A minibinder against an Imm6 family immunity protein from Listeria

The starting design is a helical minibinder of 65 residues that sits against a surface of helices and loops on its target, an Imm6 family immunity protein from Listeria. All structures here are computed, and each change in binding is a model's judgment of the interface, not a measurement.

Target: MFNKWETLSCTSKIVYLLSLCDKILPYLKEDANYKFVEEAMDRCWQWIIEKNIDADDLYFYLENLEDTGILTLMQFTNDERKLALWICTANALLFTLYNAYKFQEEVYLPETVEQLNEREMFNEFMDNFSKIYSEPDEMEEILYRNLKDGKLNEMSRHKISKLLNKLT

Starting binder: MINEIALKKGEEKYPEYKEAAEEAVAEGEIDPEDYEAALSLPPGQFIQIMRDSPPGAERIRRLRR

Predicted starting complex, target first:
């Protein structure tokens, strides 16, 4: 699926990843860190729609001096399913961050953001997504078809969520 | 990719948290028995316990200045 995803616009690439995160994030609603990661995803959605969040404020959710970021959550857990969910949300956040820093025309990117490799990021995302949701292929195809042509310019987070939820 | 980055960053943090915890024990802010129990846990759980401890968190802030 990487070969299809990479042909999407930057906006559609981000929406693809965030929509998949929306599908799986509720699986950990009982986790103490759920609300922080949910907020991170909400602010990524806000950024892609409104472009009104400073990239450094989004970066706070990835890593910060209080050790509350998603990269730190990945260090804390031995639970394979929980780790896979954090990996998915971290990669979606990272890709959003790369685009947010570029949108601001920043010359100097944080090291973690600068290291972004789209193929490795996407493959890591989907490998871990598959640990949480066992049959992603149909969901991915629906996302690709609806995001490819841009005919869904008014495509909203809610509309996409409804499309994906019809599968399960 | 990002999982490897997270693991590397955790390896860099563990000595800082261990040093902070040892200082807190020496000053009577953390019970030595609690510290020894935390040391028996995986490094990530040790870090989480120290971060959530007010004496540990304050000492980490000092180290990072």
């Amino acid at each position: 699926m990487f070969n299809k995803w990479e042909t999407l616009s930057c906006t559609s690439k981000i929406v693809y990843l965030l929509s998949l995160c929306d599908k799986i994030l509720p699986y950990l609603k009982e986790d103490a860190n759920y609300k922080f990661v949910e907020e991170a995803m909400d602010r990524c959605w806000q950024w892609i729609i409104e472009k009104n969040i400073d990239a450094d404020d989004l970066y706070f959710y990835l890593e910060n001096l209080e050790d509350t970021g998603i990269l730190t959550l990945m260090q804390f857990t031995n639970d394979e399913r929980k780790l896979a969910l954090w990996i998915c949300t971290a990669n979606a956040l990272l890709f959003t961050l790369y685009n947010a820093y570029k949108f601001q025309e920043e010359v100097y990117l944080p090291e973690t953001v600068e290291q972004l490799n789209e193929r490795e990021m996407f493959n890591e995302f989907m490998d871990n997504f598959s640990k949480i949701y066992s049959e992603p292929d149909e969901m991915e195809e629906i996302l690709y078809r609806n995001l490819k042509d841009g005919k869904l310019n008014e495509m909203s987070r809610h509309k996409i969520s409804k499309l994906l939820n019809k599968l399960t | 990719m990002i999982n490897e980055i997270a693991l590397k960053k955790g390896e860099e943090k563990y000595p800082e948290y261990k040093e902070a915890a040892e200082e807190a024990v020496a000053e009577g802010e953390i019970d030595p028995e609690d510290y020894e129990a935390a040391l028996s846990l995986p490094p990530g759980q040790f870090i989480q316990i120290m971060r959530d401890s007010p004496p540990g968190a304050e000492r980490i802030r000092r180290l990072r200045r």

The binder's N-terminal backbone hydrogen-bonds to target Glu124, while Ile2 lies against target Leu71, Ala90, Asn91 and Leu94. Further along the first helix, Lys9 pairs with target Glu63, and Lys13 and Tyr17 meet target Asp67. The third helix sets Ile47, Gln48 and Arg51 against target Phe76. Arg51 also reaches Asp67, as does Arg64 from the binder's fourth helix.

Each mutant is made from and compared with the template, meaning the best design so far. Changes are always to binder residues.

1. Given Lys9Tyr/Arg51Lys, the binder is predicted to bind the target far worse. In the template, Lys9 forms a salt bridge with target Glu63, and Arg51 hydrogen-bonds to the backbone of target Asp67 while resting on Phe76. The mutant cannot be placed reliably, so its contacts are unknown and the blame cannot be divided.

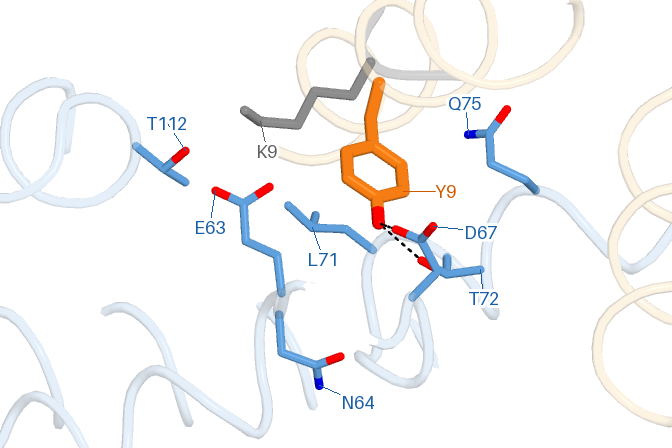
Lys9Tyr near target Glu63, Asp67 and Leu71, with the old side chain gray, the new one orange and target residues blue. Each close-up shows one of several predicted models, with close polar atoms joined by dashes; the text goes by what most predictions agree on, which may be fewer bonds.

2. Predicted binding drops steeply with Ile5Leu/Arg51Leu, and no dependable binding mode emerges. Leucine reshapes the side chain that lay against target Thr112, and at position 51 it cannot donate arginine's hydrogen bond to the target backbone. The latter looks the harsher change, but neither is isolated.

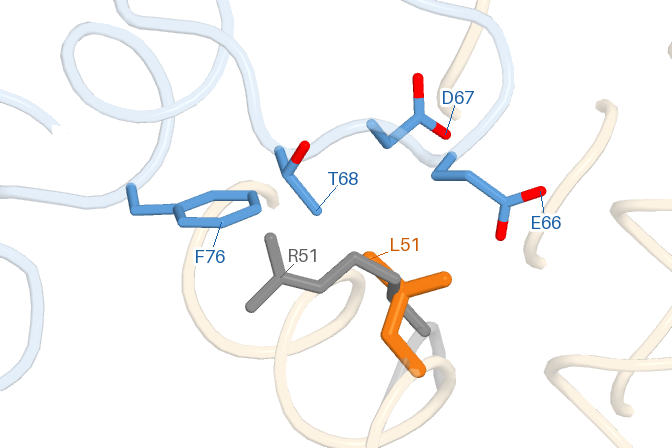
Arg51Leu near target Asp67 and Phe76, with the mutant laid onto the template's pose.

3. Arg51Lys alone is a predicted loss for binding. Lysine keeps the charge but gives up the flat guanidinium group, and arginine's contacts with target Asp67 and Phe76 have no trustworthy counterpart in the mutant, whose placement is uncertain. The loss is smaller than in mutant 1, suggesting that Lys9Tyr added to the damage there.

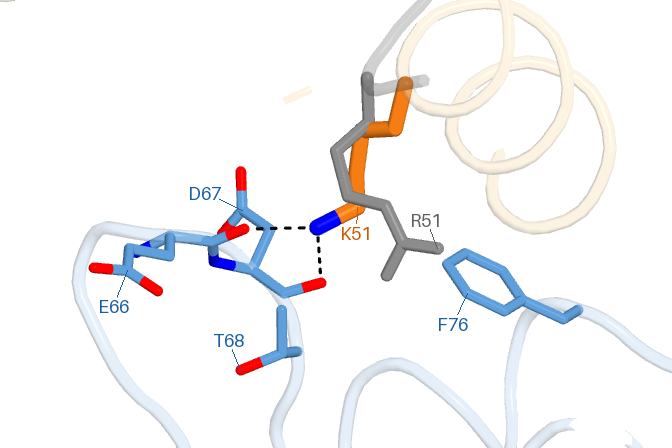
Arg51Lys near target Glu66, Asp67, Thr68 and Phe76.

4. Gly10Val/Ala24Leu renders the binder more potent in the prediction, and this mutant becomes the template. Gly10, in the first helix, only grazes target Gln75, whereas valine settles against it, although the hydrogen bond from the binder's Ala6 backbone to Gln75 is lost. Position 24 has no lasting contact with the target either way. Filling the gap beside Gln75 is the visible explanation, but Leu24 could contribute through the binder's own fold.

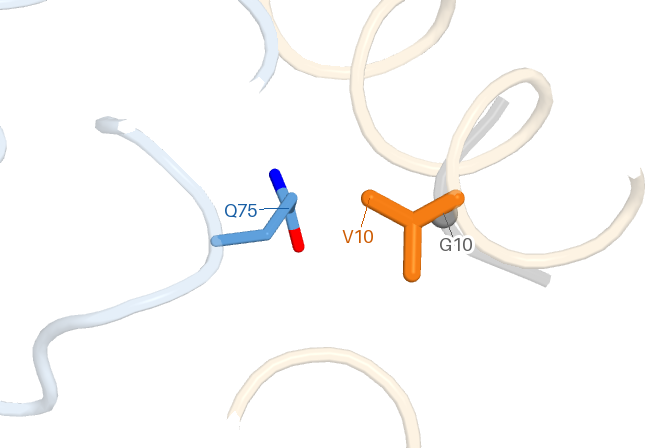
Gly10Val beside target Gln75.

5. Introducing Gln45Glu/Arg64Trp is expected to lower binding sharply, and the mutant finds no convincing position. Gln45 only brushes target Gln75, Phe76 and Asn78, but Arg64 makes a salt bridge with target Asp67 and a hydrogen bond to the Leu65 backbone. Removing a positive charge and adding a negative one plausibly suits this acidic surface poorly.

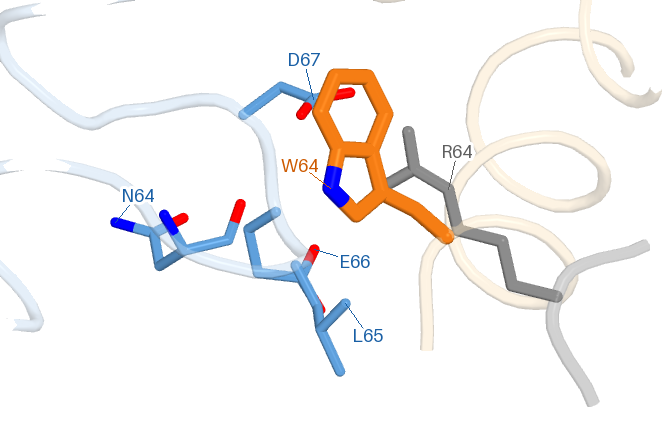
Arg64Trp near target Leu65, Glu66 and Asp67, overlaid on the template's pose.

6. As a result of Lys9Arg/Gln48Tyr, much predicted affinity is lost. Arginine could in principle keep Lys9's pairing with target Glu63, while tyrosine puts a bulky ring where Gln48 lies against target Phe76. With no reliable model of this complex, either change could be responsible.

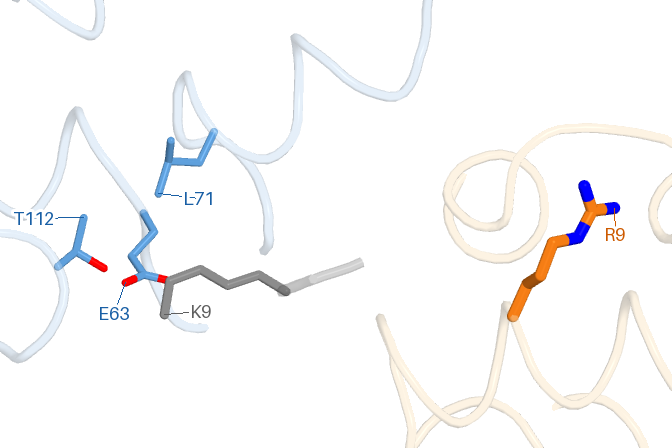
Lys9Arg near target Glu63, Leu71 and Thr112, overlaid on the template's pose.

7. With Gln45Tyr/Gln48Ile, the binder is expected to bind much worse. Both glutamines face target Phe76, Gln45 loosely and Gln48 closely, and one might expect more hydrophobic side chains to suit that ring. Yet the mutant cannot be positioned with any certainty, so there are no new contacts to explain the result.

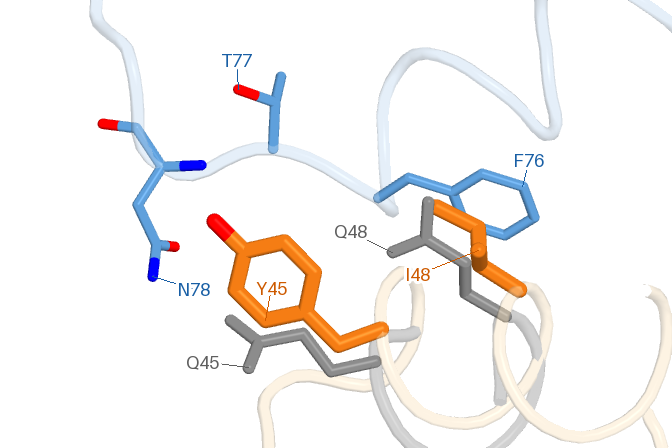
Gln45Tyr/Gln48Ile near target Phe76, Thr77 and Asn78, overlaid on the template's pose.

8. Computed binding falls with Arg64His. Histidine keeps the hydrogen bond to the backbone of target Leu65 and lies against that residue, and the binder's Arg51 picks up a contact with target Thr68. The salt bridge to Asp67 disappears, however. A long, positive side chain seems to matter here, which also fits mutant 5.

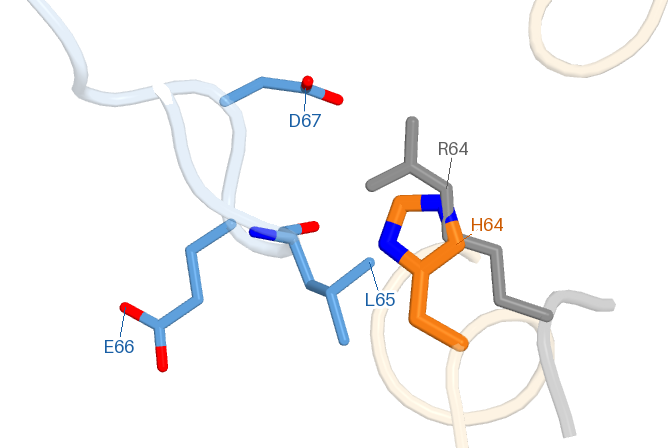
Arg64His beside target Leu65, Glu66 and Asp67.

9. Ile5Tyr is a loss for modelled binding. Tyrosine keeps isoleucine's contact with target Thr112, reaches Leu71 and hydrogen-bonds to Glu63. Meanwhile the binder's Lys9 loses its hold on Glu63, salt bridge included. The larger side chain appears to displace a charged partner with a neutral one, a poor exchange despite the added packing.

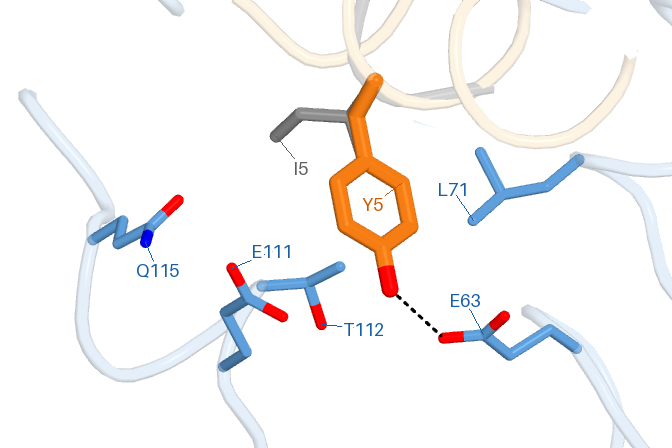
Ile5Tyr among target Glu63, Leu71 and Thr112.

10. Lys9Ala renders the binder less potent in the model. Lysine lays its aliphatic stem on target Leu71 and offers its charge to Glu63, while alanine is too short to keep in touch with the target at all. This is direct evidence that the side chain contributes, though it does not separate charge from packing.

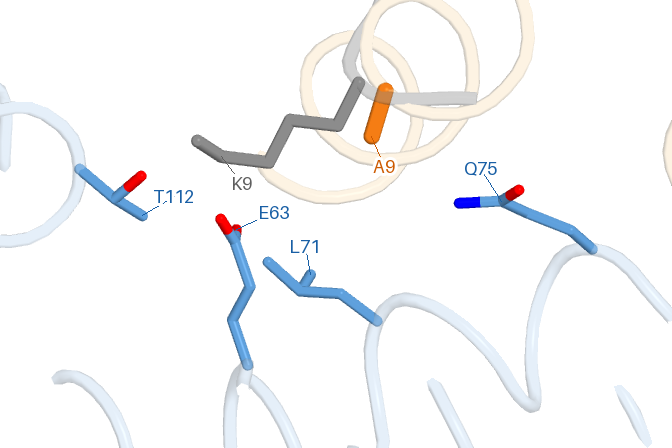
Lys9Ala near target Glu63 and Leu71.

11. Introducing Gln48Leu is predicted to lower binding greatly. Gln48 rests on target Phe76, and with leucine the complex has no credible arrangement. This change stands alone, so losing the glutamine could also account for mutants 6 and 7. Its polar tip or unbranched stem may suit the site, but its contacts do not reveal why it matters so much.

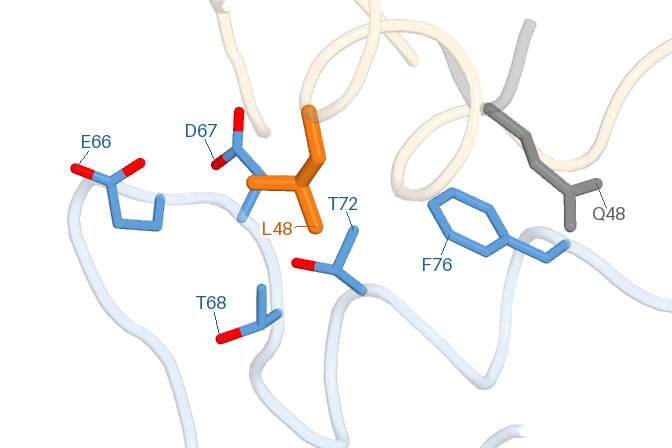
Gln48Leu near target Thr68, Thr72 and Phe76, overlaid on the template's pose.

12. As a result of Gly44Asn, predicted affinity is lost. Gly44, in the third helix, just skims target Gln75 and Phe76, and asparagine adds a hydrogen bond to the Gln75 backbone. Elsewhere, the binder's Ala6 comes away from target Leu71, and Arg51 stops packing against Asp67. A side chain here probably nudges the binder out of its seat.

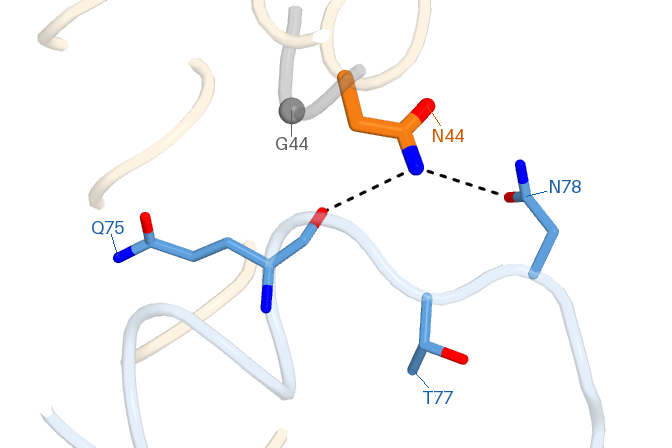
Gly44Asn near target Gln75, Thr77 and Asn78.

13. Given Lys9Tyr alone, the binder is predicted to bind worse. Tyrosine hydrogen-bonds to target Asp67 and abandons lysine's contacts with Glu63 and Leu71. The binder's Lys13 also loses its packing and salt bridge with Asp67, and Ile2 leaves target Leu94. As with alanine, the simplest reading is that nothing replaces what lysine does at Glu63.

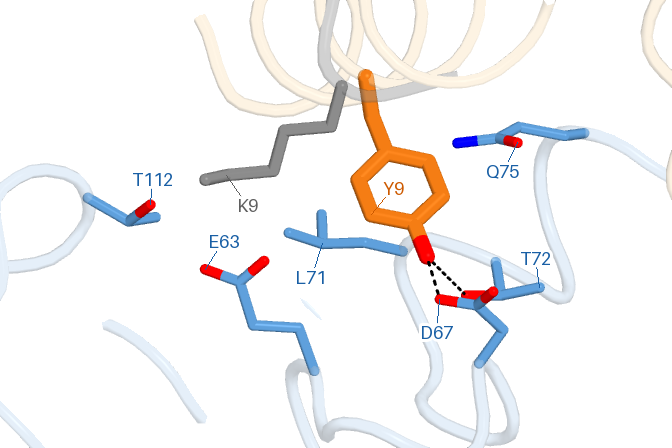
Lys9Tyr near target Glu63, Asp67 and Leu71.

14. Predicted binding rises with Lys13Leu, which is carried into the template. Leucine still lies against target Asp67 but gives up lysine's salt bridge to it and hydrogen bond to Thr72. The binder's Lys9 packs less closely on target Glu63, while keeping its salt bridge. The contacts alone do not explain the gain. Perhaps Asp67, already served by the binder's Tyr17 and Arg64, has little need of another polar partner, and leucine covers it with a less flexible side chain.

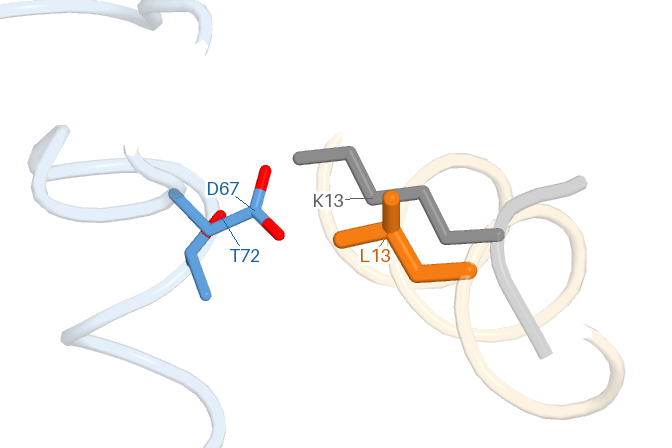
Lys13Leu beside target Asp67 and Thr72.

15. Arg51Lys, on this template, is a predicted gain for binding and is kept. Lysine lets go of target Thr68 and Phe76, but holds on to Asp67 and hydrogen-bonds to the backbone of both Glu66 and Asp67. The binder's Asn3 also gains a hydrogen bond to target Gln75. The same change was unfavorable in mutant 3, before Val10, Leu13 and Leu24 were present. Those changes may seat the binder so that lysine's compact amino group can engage the loop.

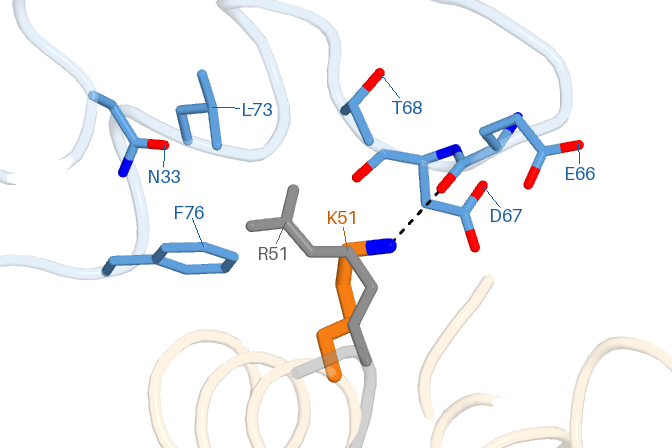
Arg51Lys near target Glu66, Asp67, Thr68 and Phe76.

16. Leu7Ile/Gln45Leu is computed to make the binder more potent, and both changes join the template. In the first helix, Ile7 largely withdraws from target Gln75, which Leu7 lay against. In the third, Leu45 turns glutamine's glancing contact into real packing on target Phe76, and the binder's Ile47 comes back onto the same ring. Better hydrophobic cover for Phe76 is a likely reason, though neither change is tested alone.

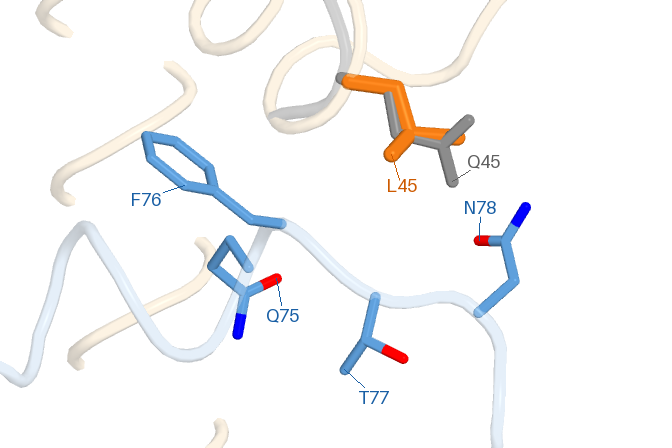
Gln45Leu near target Gln75, Phe76, Thr77 and Asn78.

17. Introducing Gln48Val/Pro55Arg is expected to lower binding severely, so the template stands. Valine still touches target Phe76, but the binder's Ile47 loses that ring and Lys51 loses its hydrogen bond to the backbone of target Asp67. Position 55, in the fourth helix, stays clear of the target with either residue. The result fits the other replacements of Gln48, although removing the proline could also disturb the fold.

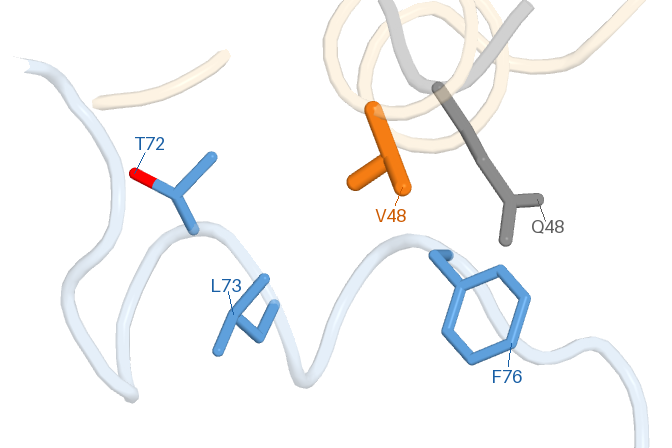
Gln48Val near target Thr72, Leu73 and Phe76.

The best design overall is mutant 16, carrying Leu7Ile/Gly10Val/Lys13Leu/Ala24Leu/Gln45Leu/Arg51Lys. It is predicted to bind far better than the starting design, and its interface is modelled with confidence.

Final binder: MINEIAIKKVEELYPEYKEAAEELVAEGEIDPEDYEAALSLPPGLFIQIMKDSPPGAERIRRLRR

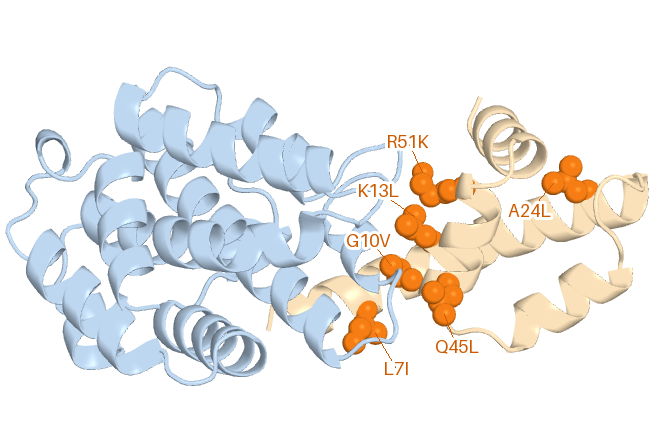
The final complex, with the target pale blue, the binder pale orange and side chains that differ from the start as orange spheres.

For this target, the predictions favor long, positive side chains along the acidic loop: binder Lys9 for target Glu63, and binder Arg64 for target Asp67, where Tyr17 adds a hydrogen bond. Position 51 seems to need a donor for the loop's backbone, with lysine preferred only in the later background. Beside these, the predictions favor moderate aliphatic side chains, with Leu13 against target Asp67 and, on the evidence of paired changes, Val10 against target Gln75 and Leu45 joining Ile47 on target Phe76. The binder's first three residues hold target Glu124 and the nearby helices in both the starting and final models, though they are never varied.

The predictions disfavor removing the charge at binder position 9 or 64, putting tyrosine at 5, or giving Gly44 an asparagine side chain, even where a new hydrogen bond results. Above all they favor keeping Gln48: it touches the same Phe76 as Leu45, yet every mutant that replaces it is predicted to bind far worse.